# Fitting a nanobody to a heavy-metal transporting ATPase

How can a binder cover exposed hydrophobic side chains when charged groups sit right beside them? Burying a greasy surface is generally favorable, but stripping water from a charge is costly unless a partner takes its place. This site on a heavy-metal cation transporting ATPase from Bacillaceae poses that problem along a helix and its neighboring strand and loops.

Target sequence: MKEMTIFIKEATSEQPVQTLETILMKMDGIERALVDIEDGEVKITYNENQLSQEQIFLRIKQSGMHPSDGGQ

Starting nanobody: QVQLVESGGGLVQAGGSLRLSCAASGSISSIDVLGWYRQAPGKQRELVAVILRGVYTDYADSVEGRSTISSDNAKNTVYLQLSSLKPEDTAVYYCNAEKFAGPTFVIEEEYWGQGTQVTVSS

Here is the predicted structure of the unmutated complex.
């Protein structure tokens, strides 16, 4: 298991967070996703033998969500 | 600086095919994400297809199975092949390029083309 961290602009309100969690939890190899709605930080625990960070990123991007630079 | 110019749009009958091209003024080998978006009148712009570092691809559900994105670094061009075209594919198609700020997925630079019209007649 590995963890990736990504900031997502939309992940600061309830409805986009529920959408994001639904999309991620459908992916085989995702263990969990933790969202901090105060800054849109998403910590994703995944099986690196099933998924790459690139695949997770592309699925998030496909959902219409926008990565951000976070809190610096 | 990268400038993007789309071509290959036009009028096509349903069931037909098109190949869209996006020529870059700079090298695309330094670009991390290349993508095609589309926007139909009165709708939000949506991601159609994306390729990350020439390897990882993903497609919108609406075009999965009938679209292919590819890139050619030697020609500084990204392509979108569309087949089995439907009237709902009618839109302005935009090429997009993004560069990451480092080893993360944080976007540092983003470039858009002017768009090319695709019209699918029923």
């Amino acid at each position: 298991m590995k963890e990736m961290t990504i900031f997502i602009k939309e992940a600061t309100s309830e409805q986009p967070v529920q959408t994001l969690e639904t999309i991620l939890m459908k992916m085989d190899g995702i263990e969990r996703a933790l969202v901090d709605i105060e800054d849109g930080e998403v910590k994703i625990t995944y099986n690196e033998n099933q998924l790459s960070q690139e695949q997770i990123f592309l699925r998030i991007k496909q959902s219409g969500m926008h990565p951000s630079d976070g809190g610096q | 600086q990268v400038q993007l110019v789309e071509s290959g749009g036009g009028l096509v009958q349903a069931g037909g095919s098109l190949r869209l091209s996006c020529a870059a003024s700079g090298s695309i080998s330094s670009i991390d994400v290349l993508g095609w978006y589309r926007q139909a009148p009165g709708k939000q712009r949506e991601l159609v297809a994306v390729i990350l570092r020439g390897v990882y691809t993903d497609y919108a559900d609406s075009v999965e199975g009938r679209s292919t994105i590819s890139s050619d670094n030697a020609k500084n061009t990204v392509y979108l092949q569309l087949s089995s075209l439907k009237p709902e594919d009618t839109a302005v198609y935009y090429c997009n390029a993004e560069k990451f700020a480092g080893p993360t997925f944080v976007i540092e630079e983003e470039y858009w083309g002017q768009g090319t019209q695709v019209t699918v007649s029923s």

All structures and outcomes here are computed, so statements about binding describe predicted interface quality and have not been checked by experiment. Numbering is sequential along each chain and follows no antibody scheme. Each candidate carries substitutions in the parent sequence, meaning the best binder so far.

## CDR2 and the target helix

Problem: What happens when Y56R puts a positive charge in place of an aromatic ring in CDR2?

Solution: The modelled interface deteriorates sharply. Binder Tyr56 lies against target Glu54 and Gln55, whereas the arginine candidate cannot be placed reliably. The ring probably supplies a fit that a flexible cation cannot, even with a glutamate nearby.

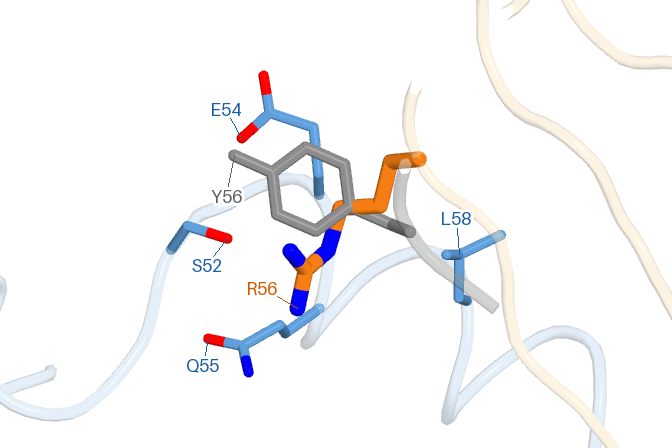
Y56R is shown with the old side chain in gray, the new one in orange, and target Ser52, Glu54, Gln55 and Leu58 in blue. In every panel, a dashed line is a polar contact in that particular model; some don't hold up in repeat predictions, and the text doesn't count them.

Problem: How does D58E+Y59T+F105Q fare, with two substitutions in CDR2 and one in CDR3?

Solution: It is predicted to be very harmful, and no trustworthy complex emerges. In the parent sequence, Asp58 touches target Leu58 and forms a salt bridge with Arg59, while binder Tyr59 makes a backbone hydrogen bond to target Gln62. Binder Phe105 nestles among target Met4, Ile6, Gln53 and Phe57. Glutamine seems poorly suited to that largely hydrophobic patch, but the three effects cannot be separated.

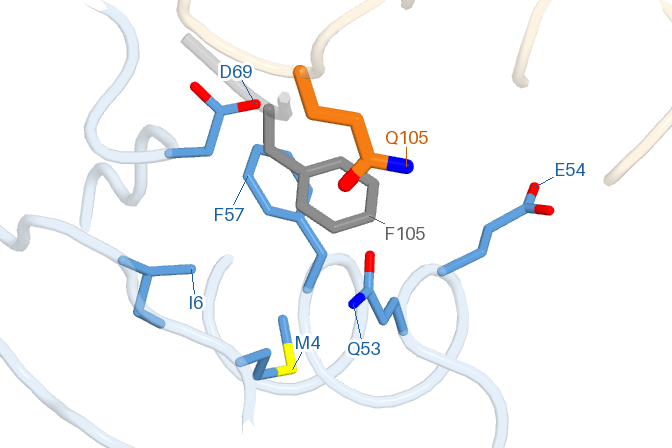
F105Q is shown with target Met4, Ile6, Gln53, Glu54, Phe57 and Asp69.

Problem: V50W greatly enlarges a hydrophobic side chain in CDR2. What follows?

Solution: The modelled interaction gets much weaker. Binder Val50 rests against target Leu58 and Lys61, and with tryptophan the binding geometry becomes uncertain. The space may be too tight for an indole ring.

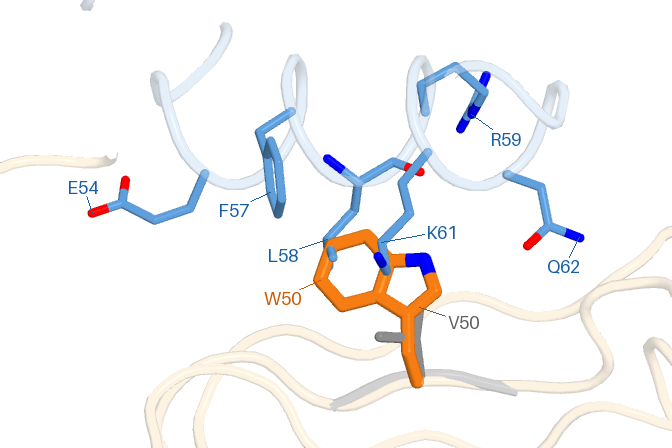
V50W is laid onto the earlier design's pose beside target Glu54, Phe57, Leu58, Arg59, Lys61 and Gln62.

Problem: What does Y59S do by reducing a CDR2 tyrosine to serine?

Solution: The modelled interface deteriorates, and the candidate has no dependable placement. Binder Tyr59 makes a backbone hydrogen bond to target Gln62, which serine could in principle keep, so that contact does not explain the loss.

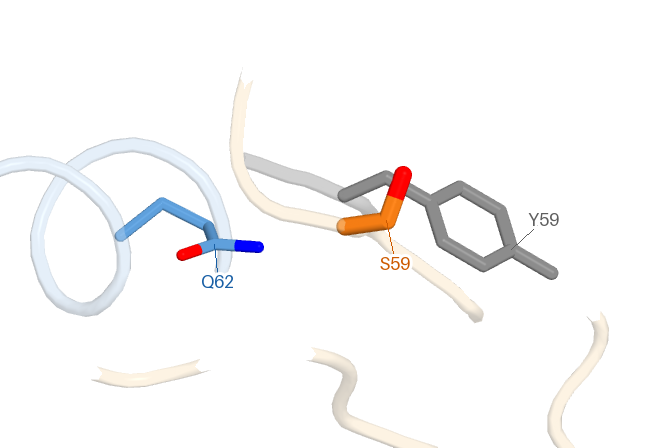
Y59S is shown with target Gln62.

## CDR3, CDR2 and the surface around target Phe57

Problem: A101R adds a long, positive side chain to CDR3. How does the interface respond?

Solution: The modelled interface improves greatly. Binder Ala101 has no lasting contact, while Arg101 forms a salt bridge with Asp69 in a target loop. Arginine appears to reach a new partner without sacrificing an old one. A101R joins the parent sequence.

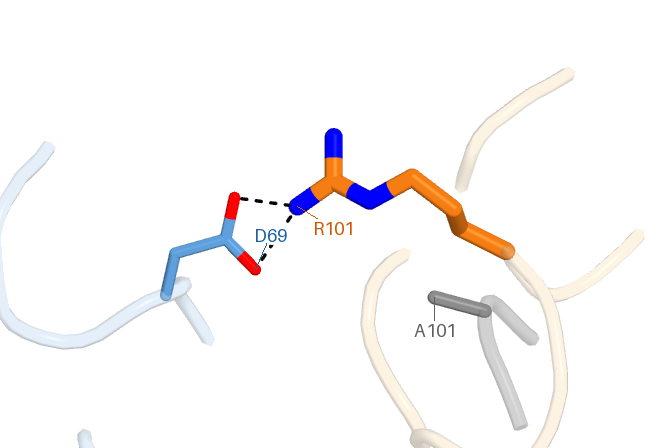
A101R is shown with target Asp69.

Problem: What comes of L52W, which swaps a CDR2 leucine for a broad aromatic ring?

Solution: The modelled interaction gets far weaker. Binder Leu52 touches target Glu54 and Leu58, whereas tryptophan touches Glu54 and Phe57. Binder Phe100 gains target Pro67, but binder Phe105 and Val106 lose it, and the salt bridge from binder Arg101 disappears. In this background, the larger ring seems to disturb CDR3.

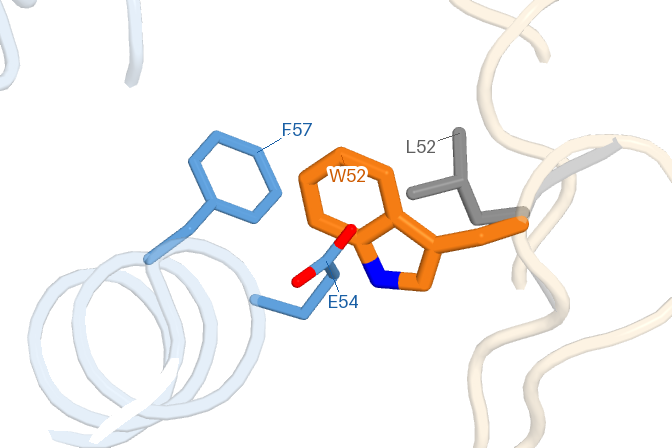
L52W is shown with target Glu54 and Phe57, with the old binder laid onto the new pose.

Problem: E98K+F100Y+R101I reverses one CDR3 charge, adds a hydroxyl and removes another charge. What is the result?

Solution: The combination is predicted to be severely harmful, leaving no credible binding arrangement. It removes the binder's side of two salt bridges, Glu98 to target Lys61 and Arg101 to target Asp69, and alters the ring that meets target Phe57. Repulsion between the two lysines is plausible, though not tested alone.

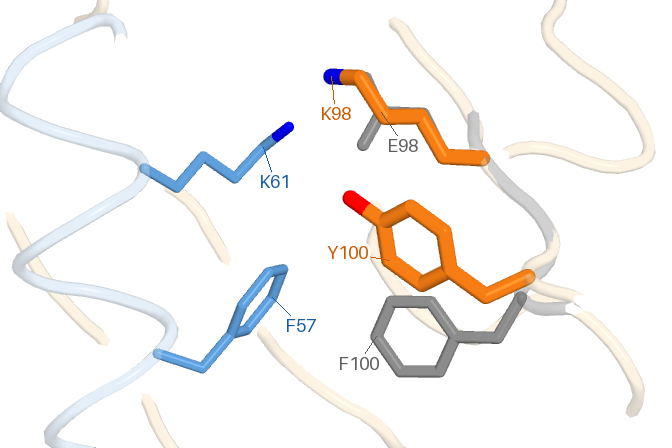
F100Y and E98K are laid onto the earlier design's pose beside target Phe57 and Lys61.

Problem: How does F100V fare, trading a CDR3 ring for a small branched side chain?

Solution: The modelled interaction gets stronger. Binder Phe100 leans on target Phe57, but valine makes no steady contact, and binder Leu52 now meets that ring. Binder Tyr59 loses its hydrogen bond to target Gln62, and binder Phe105 loses target Ile6. The contacts alone do not explain the gain, although less bulk may let CDR2 settle closer. F100V is carried forward.

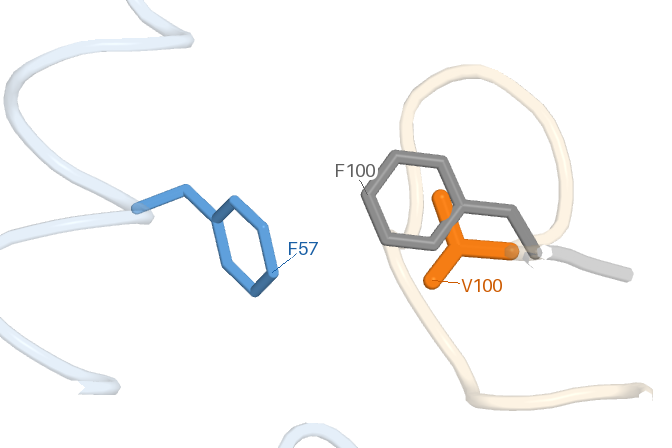
F100V is shown with target Phe57.

## The aromatic side chains and their neighbors

Problem: Y56F removes only a hydroxyl group from CDR2. Does it matter?

Solution: The substitution is predicted to be harmless, but brings no gain and is not kept. Both rings lie against target Ser52, Glu54 and Gln55, which suggests that the hydroxyl contributes little.

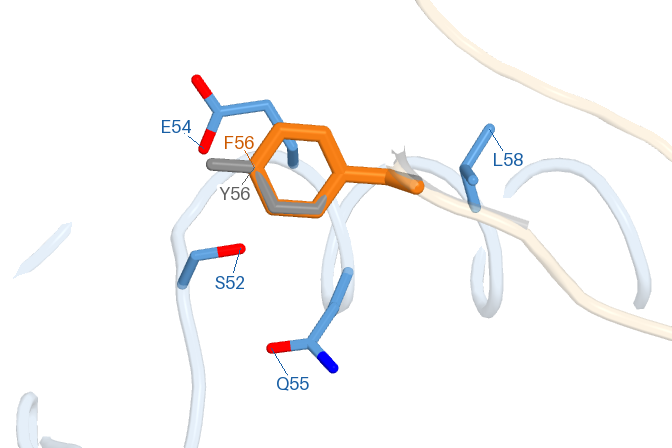
Y56F is shown with target Ser52, Glu54, Gln55 and Leu58.

Problem: What happens with I31L+L52W+I107V, one substitution in each CDR?

Solution: The modelled interface improves, and all three enter the parent sequence. Binder Trp52 covers target Glu54, Phe57 and Leu58, as the leucine it replaces does. Binder Asp58 gains packing against target Arg59 and Gln62, plus a backbone hydrogen bond to the latter. Binder positions 31 and 107 make no steady contact before or after.

The contrast with L52W alone shows that a substitution depends on its background. Binder Val100 may leave room that Phe100 does not, but the two accompanying substitutions could also be responsible.

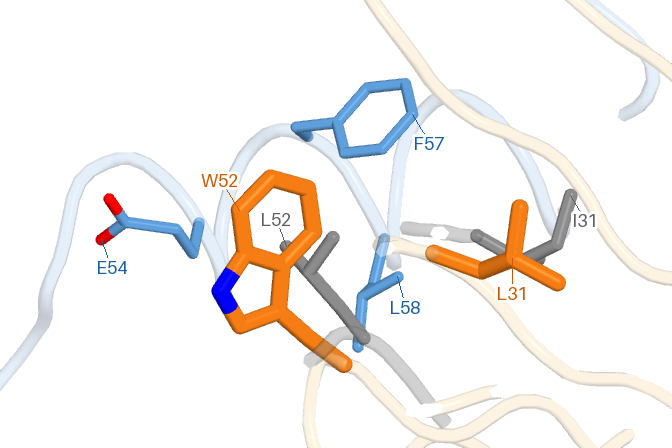
L52W and I31L are shown with target Glu54, Phe57 and Leu58.

Problem: Y56D+E98K+F105W adds an acid to CDR2, then reverses a charge and enlarges a ring in CDR3. What follows?

Solution: The modelled interface deteriorates badly, and the binder's position is unresolved. Aspartate replaces the ring beside target Glu54, and lysine replaces the partner of target Lys61, so both risk repulsion. Tryptophan may also crowd the patch around binder Phe105, now formed by target Met4, Ile6, Gln53, Glu54, Phe57 and Pro67. No single cause is isolated.

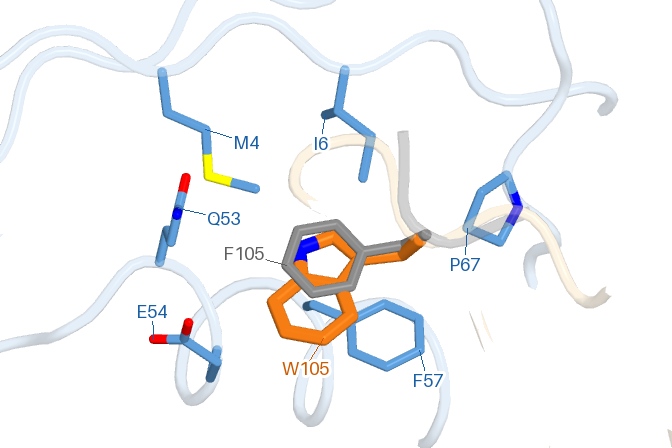
F105W is laid onto the earlier design's pose among target Met4, Ile6, Gln53, Glu54, Phe57 and Pro67.

## Polar contacts along the helix and loop

Problem: How does D58Q+T104D+V106H fare, neutralizing a CDR2 acid and making CDR3 more polar?

Solution: The modelled interaction gets much weaker. Binder Gln58 still touches target Leu58, Arg59 and Gln62, but lacks aspartate's salt bridge and backbone hydrogen bond. Binder Val106 lies along target Pro67, Ser68 and Asp69, whereas histidine only grazes the last two. Binder position 104 stays marginal.

Elsewhere, binder Tyr59 regains its bond to target Gln62, while binder Val50 loses target Lys61 and binder Phe105 loses target Pro67. The cost may be spread over several sites.

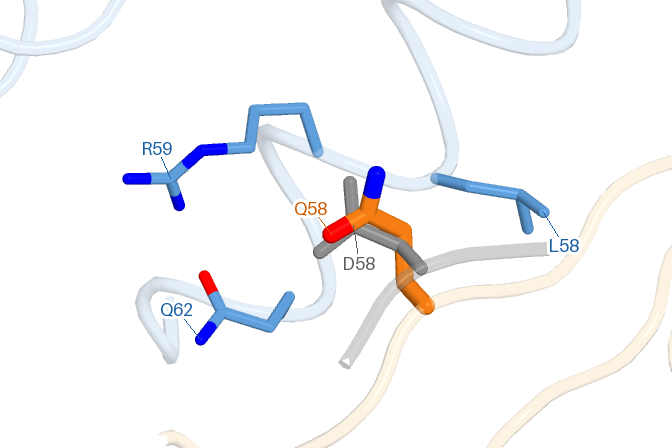
D58Q is shown with target Leu58, Arg59 and Gln62.

Problem: What does T57S do by removing a methyl group from CDR2?

Solution: The modelled interface is essentially unchanged, and the parent sequence stays. Either side chain only brushes target Leu58. Binder Asp58 loses its own contact with that leucine, at no evident cost.

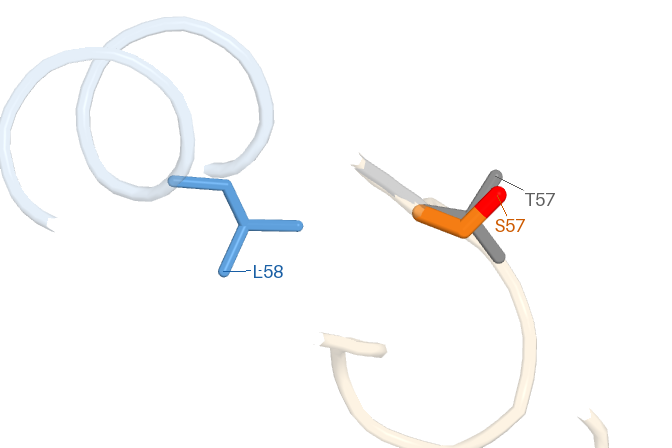
T57S is shown with target Leu58.

Problem: D58G removes a CDR2 side chain altogether. How does the interface respond?

Solution: The substitution is predicted to be harmful. Glycine gives up the salt bridge to target Arg59, the surrounding packing and the backbone hydrogen bond, keeping only a faint touch on target Gln62. Binder Tyr59 recovers its bond to that glutamine, which apparently does not compensate.

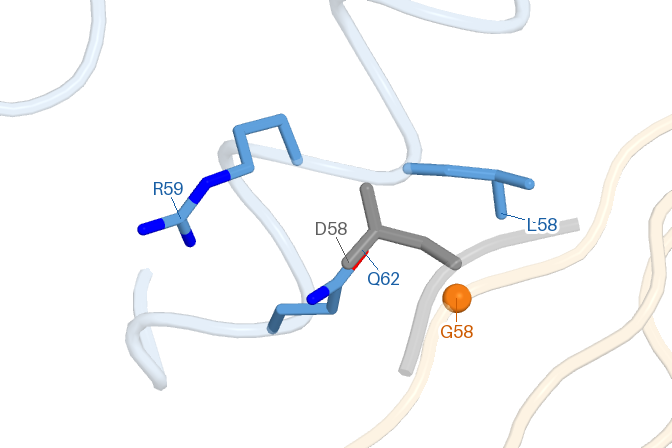
D58G is shown with target Leu58, Arg59 and Gln62.

## The start of the helix and the interface rim

Problem: What comes of W52R+Y56V+V106N, which replaces two CDR2 rings and puts an amide in CDR3?

Solution: The modelled interaction gets far weaker, with no convincing bound structure. In the parent sequence, the two rings together cover target Ser52, Glu54, Gln55, Phe57 and Leu58, and the valine follows the target loop from Pro67 to Asp69. Lost packing is a likely cause, though each substitution's share is unknown.

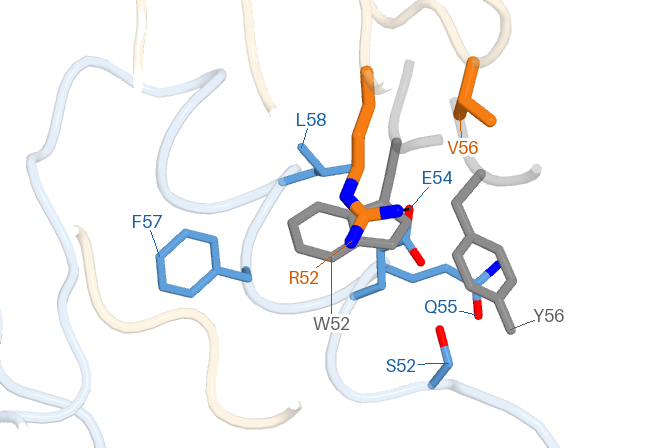
W52R and Y56V are shown with target Ser52, Glu54, Gln55, Phe57 and Leu58.

Problem: T57V exchanges a hydroxyl for a methyl group in CDR2. What is the effect?

Solution: The modelled interaction holds about steady, and the substitution is not adopted. Valine, like threonine, merely skims target Leu58. Together with the serine result, this suggests a tolerant position.

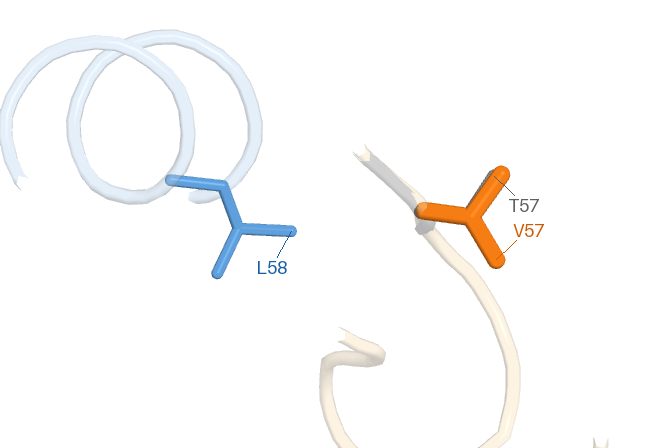
T57V is shown with target Leu58.

Problem: How does Y56D+V100L+P103N fare, pairing a new CDR2 acid with two CDR3 substitutions?

Solution: The modelled interface deteriorates steeply, and the binder shifts. Its Asp56 sits close to target Glu54, where like charges probably repel. Binder Leu100, like valine, hardly reaches target Phe57, and binder Asn103 loses proline's slight touch on target Thr5. Either CDR3 change could add to the damage.

Binder Val33, Leu47 and Val50 all part from target Lys61, which gains a hydrogen bond from binder Tyr37. Binder Val106 and Val107 pick up target Phe7 and Phe57 respectively, so new contacts need not mean a better prediction.

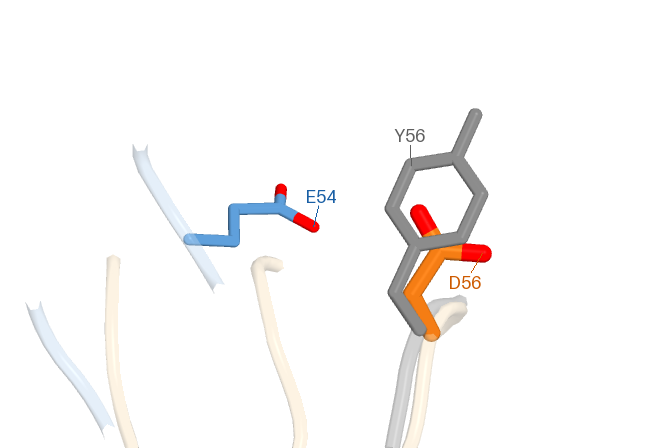
Y56D is shown with target Glu54, with the old binder laid onto the new pose.

Problem: What happens when T104S trims a methyl group from CDR3?

Solution: It is predicted to be harmless, with no advantage over the parent sequence. Threonine lightly touches target Ile6, Pro67 and Asp69, and serine only the first two, so there seems to be little to lose.

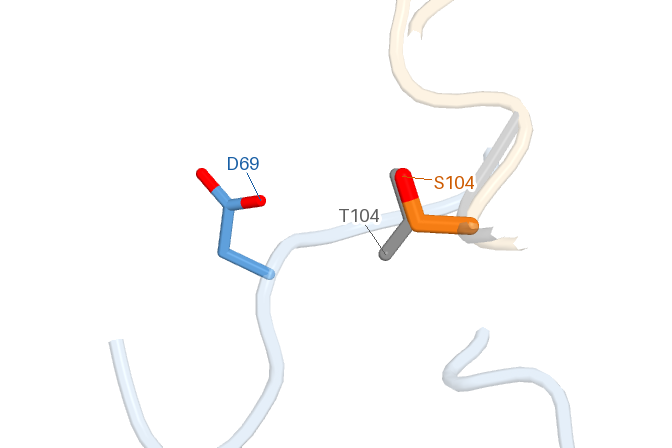
T104S is shown with target Asp69.

## The whole interface

The best design carries I31L+L52W+F100V+A101R+I107V. Its interface is predicted with confidence and improves greatly on the starting model.

Final nanobody: QVQLVESGGGLVQAGGSLRLSCAASGSISSLDVLGWYRQAPGKQRELVAVIWRGVYTDYADSVEGRSTISSDNAKNTVYLQLSSLKPEDTAVYYCNAEKVRGPTFVVEEEYWGQGTQVTVSS

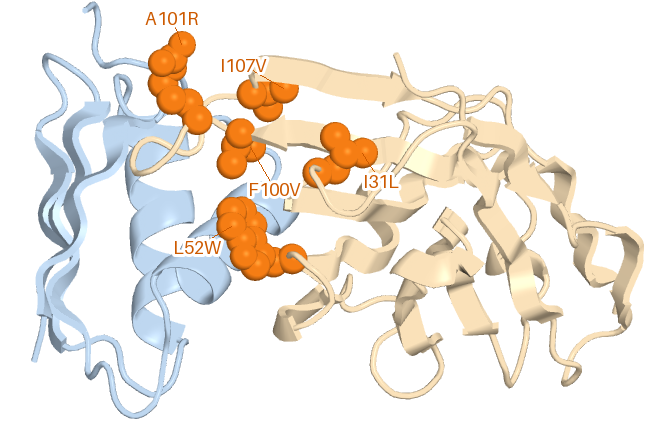
The final complex is shown with the target in pale blue, the binder in pale orange, and side chains that differ from the start as orange spheres.

The predictions favor a binder that packs closely along the target helix and pairs with its positive charges. Binder position 56 suits an aromatic ring, either tyrosine or phenylalanine. The acids at binder Asp58 and Glu98 pair with target Arg59 and Lys61, although only the first is tested alone. Binder Val33, framework Leu47 and a compact Val50 surround that lysine.

In CDR3, the favored design keeps Phe105 between the target's strand and helix, and Val106 along its loop, though both are varied only in combinations. Arginine at binder position 101 gives the largest predicted gain, yet its salt bridge to target Asp69 is not among the final design's main contacts. Valine is preferred to phenylalanine at binder position 100, and Trp52 is favored only in the background containing Val100, Leu31 and Val107. Binder positions 57 and 104 tolerate conservative substitutions.

On the binder, the predictions argue against a charge at position 56, tryptophan at 50, serine at 59 and loss of the acid at 58. They also disfavor the combinations that set like charges beside target Glu54 or Lys61.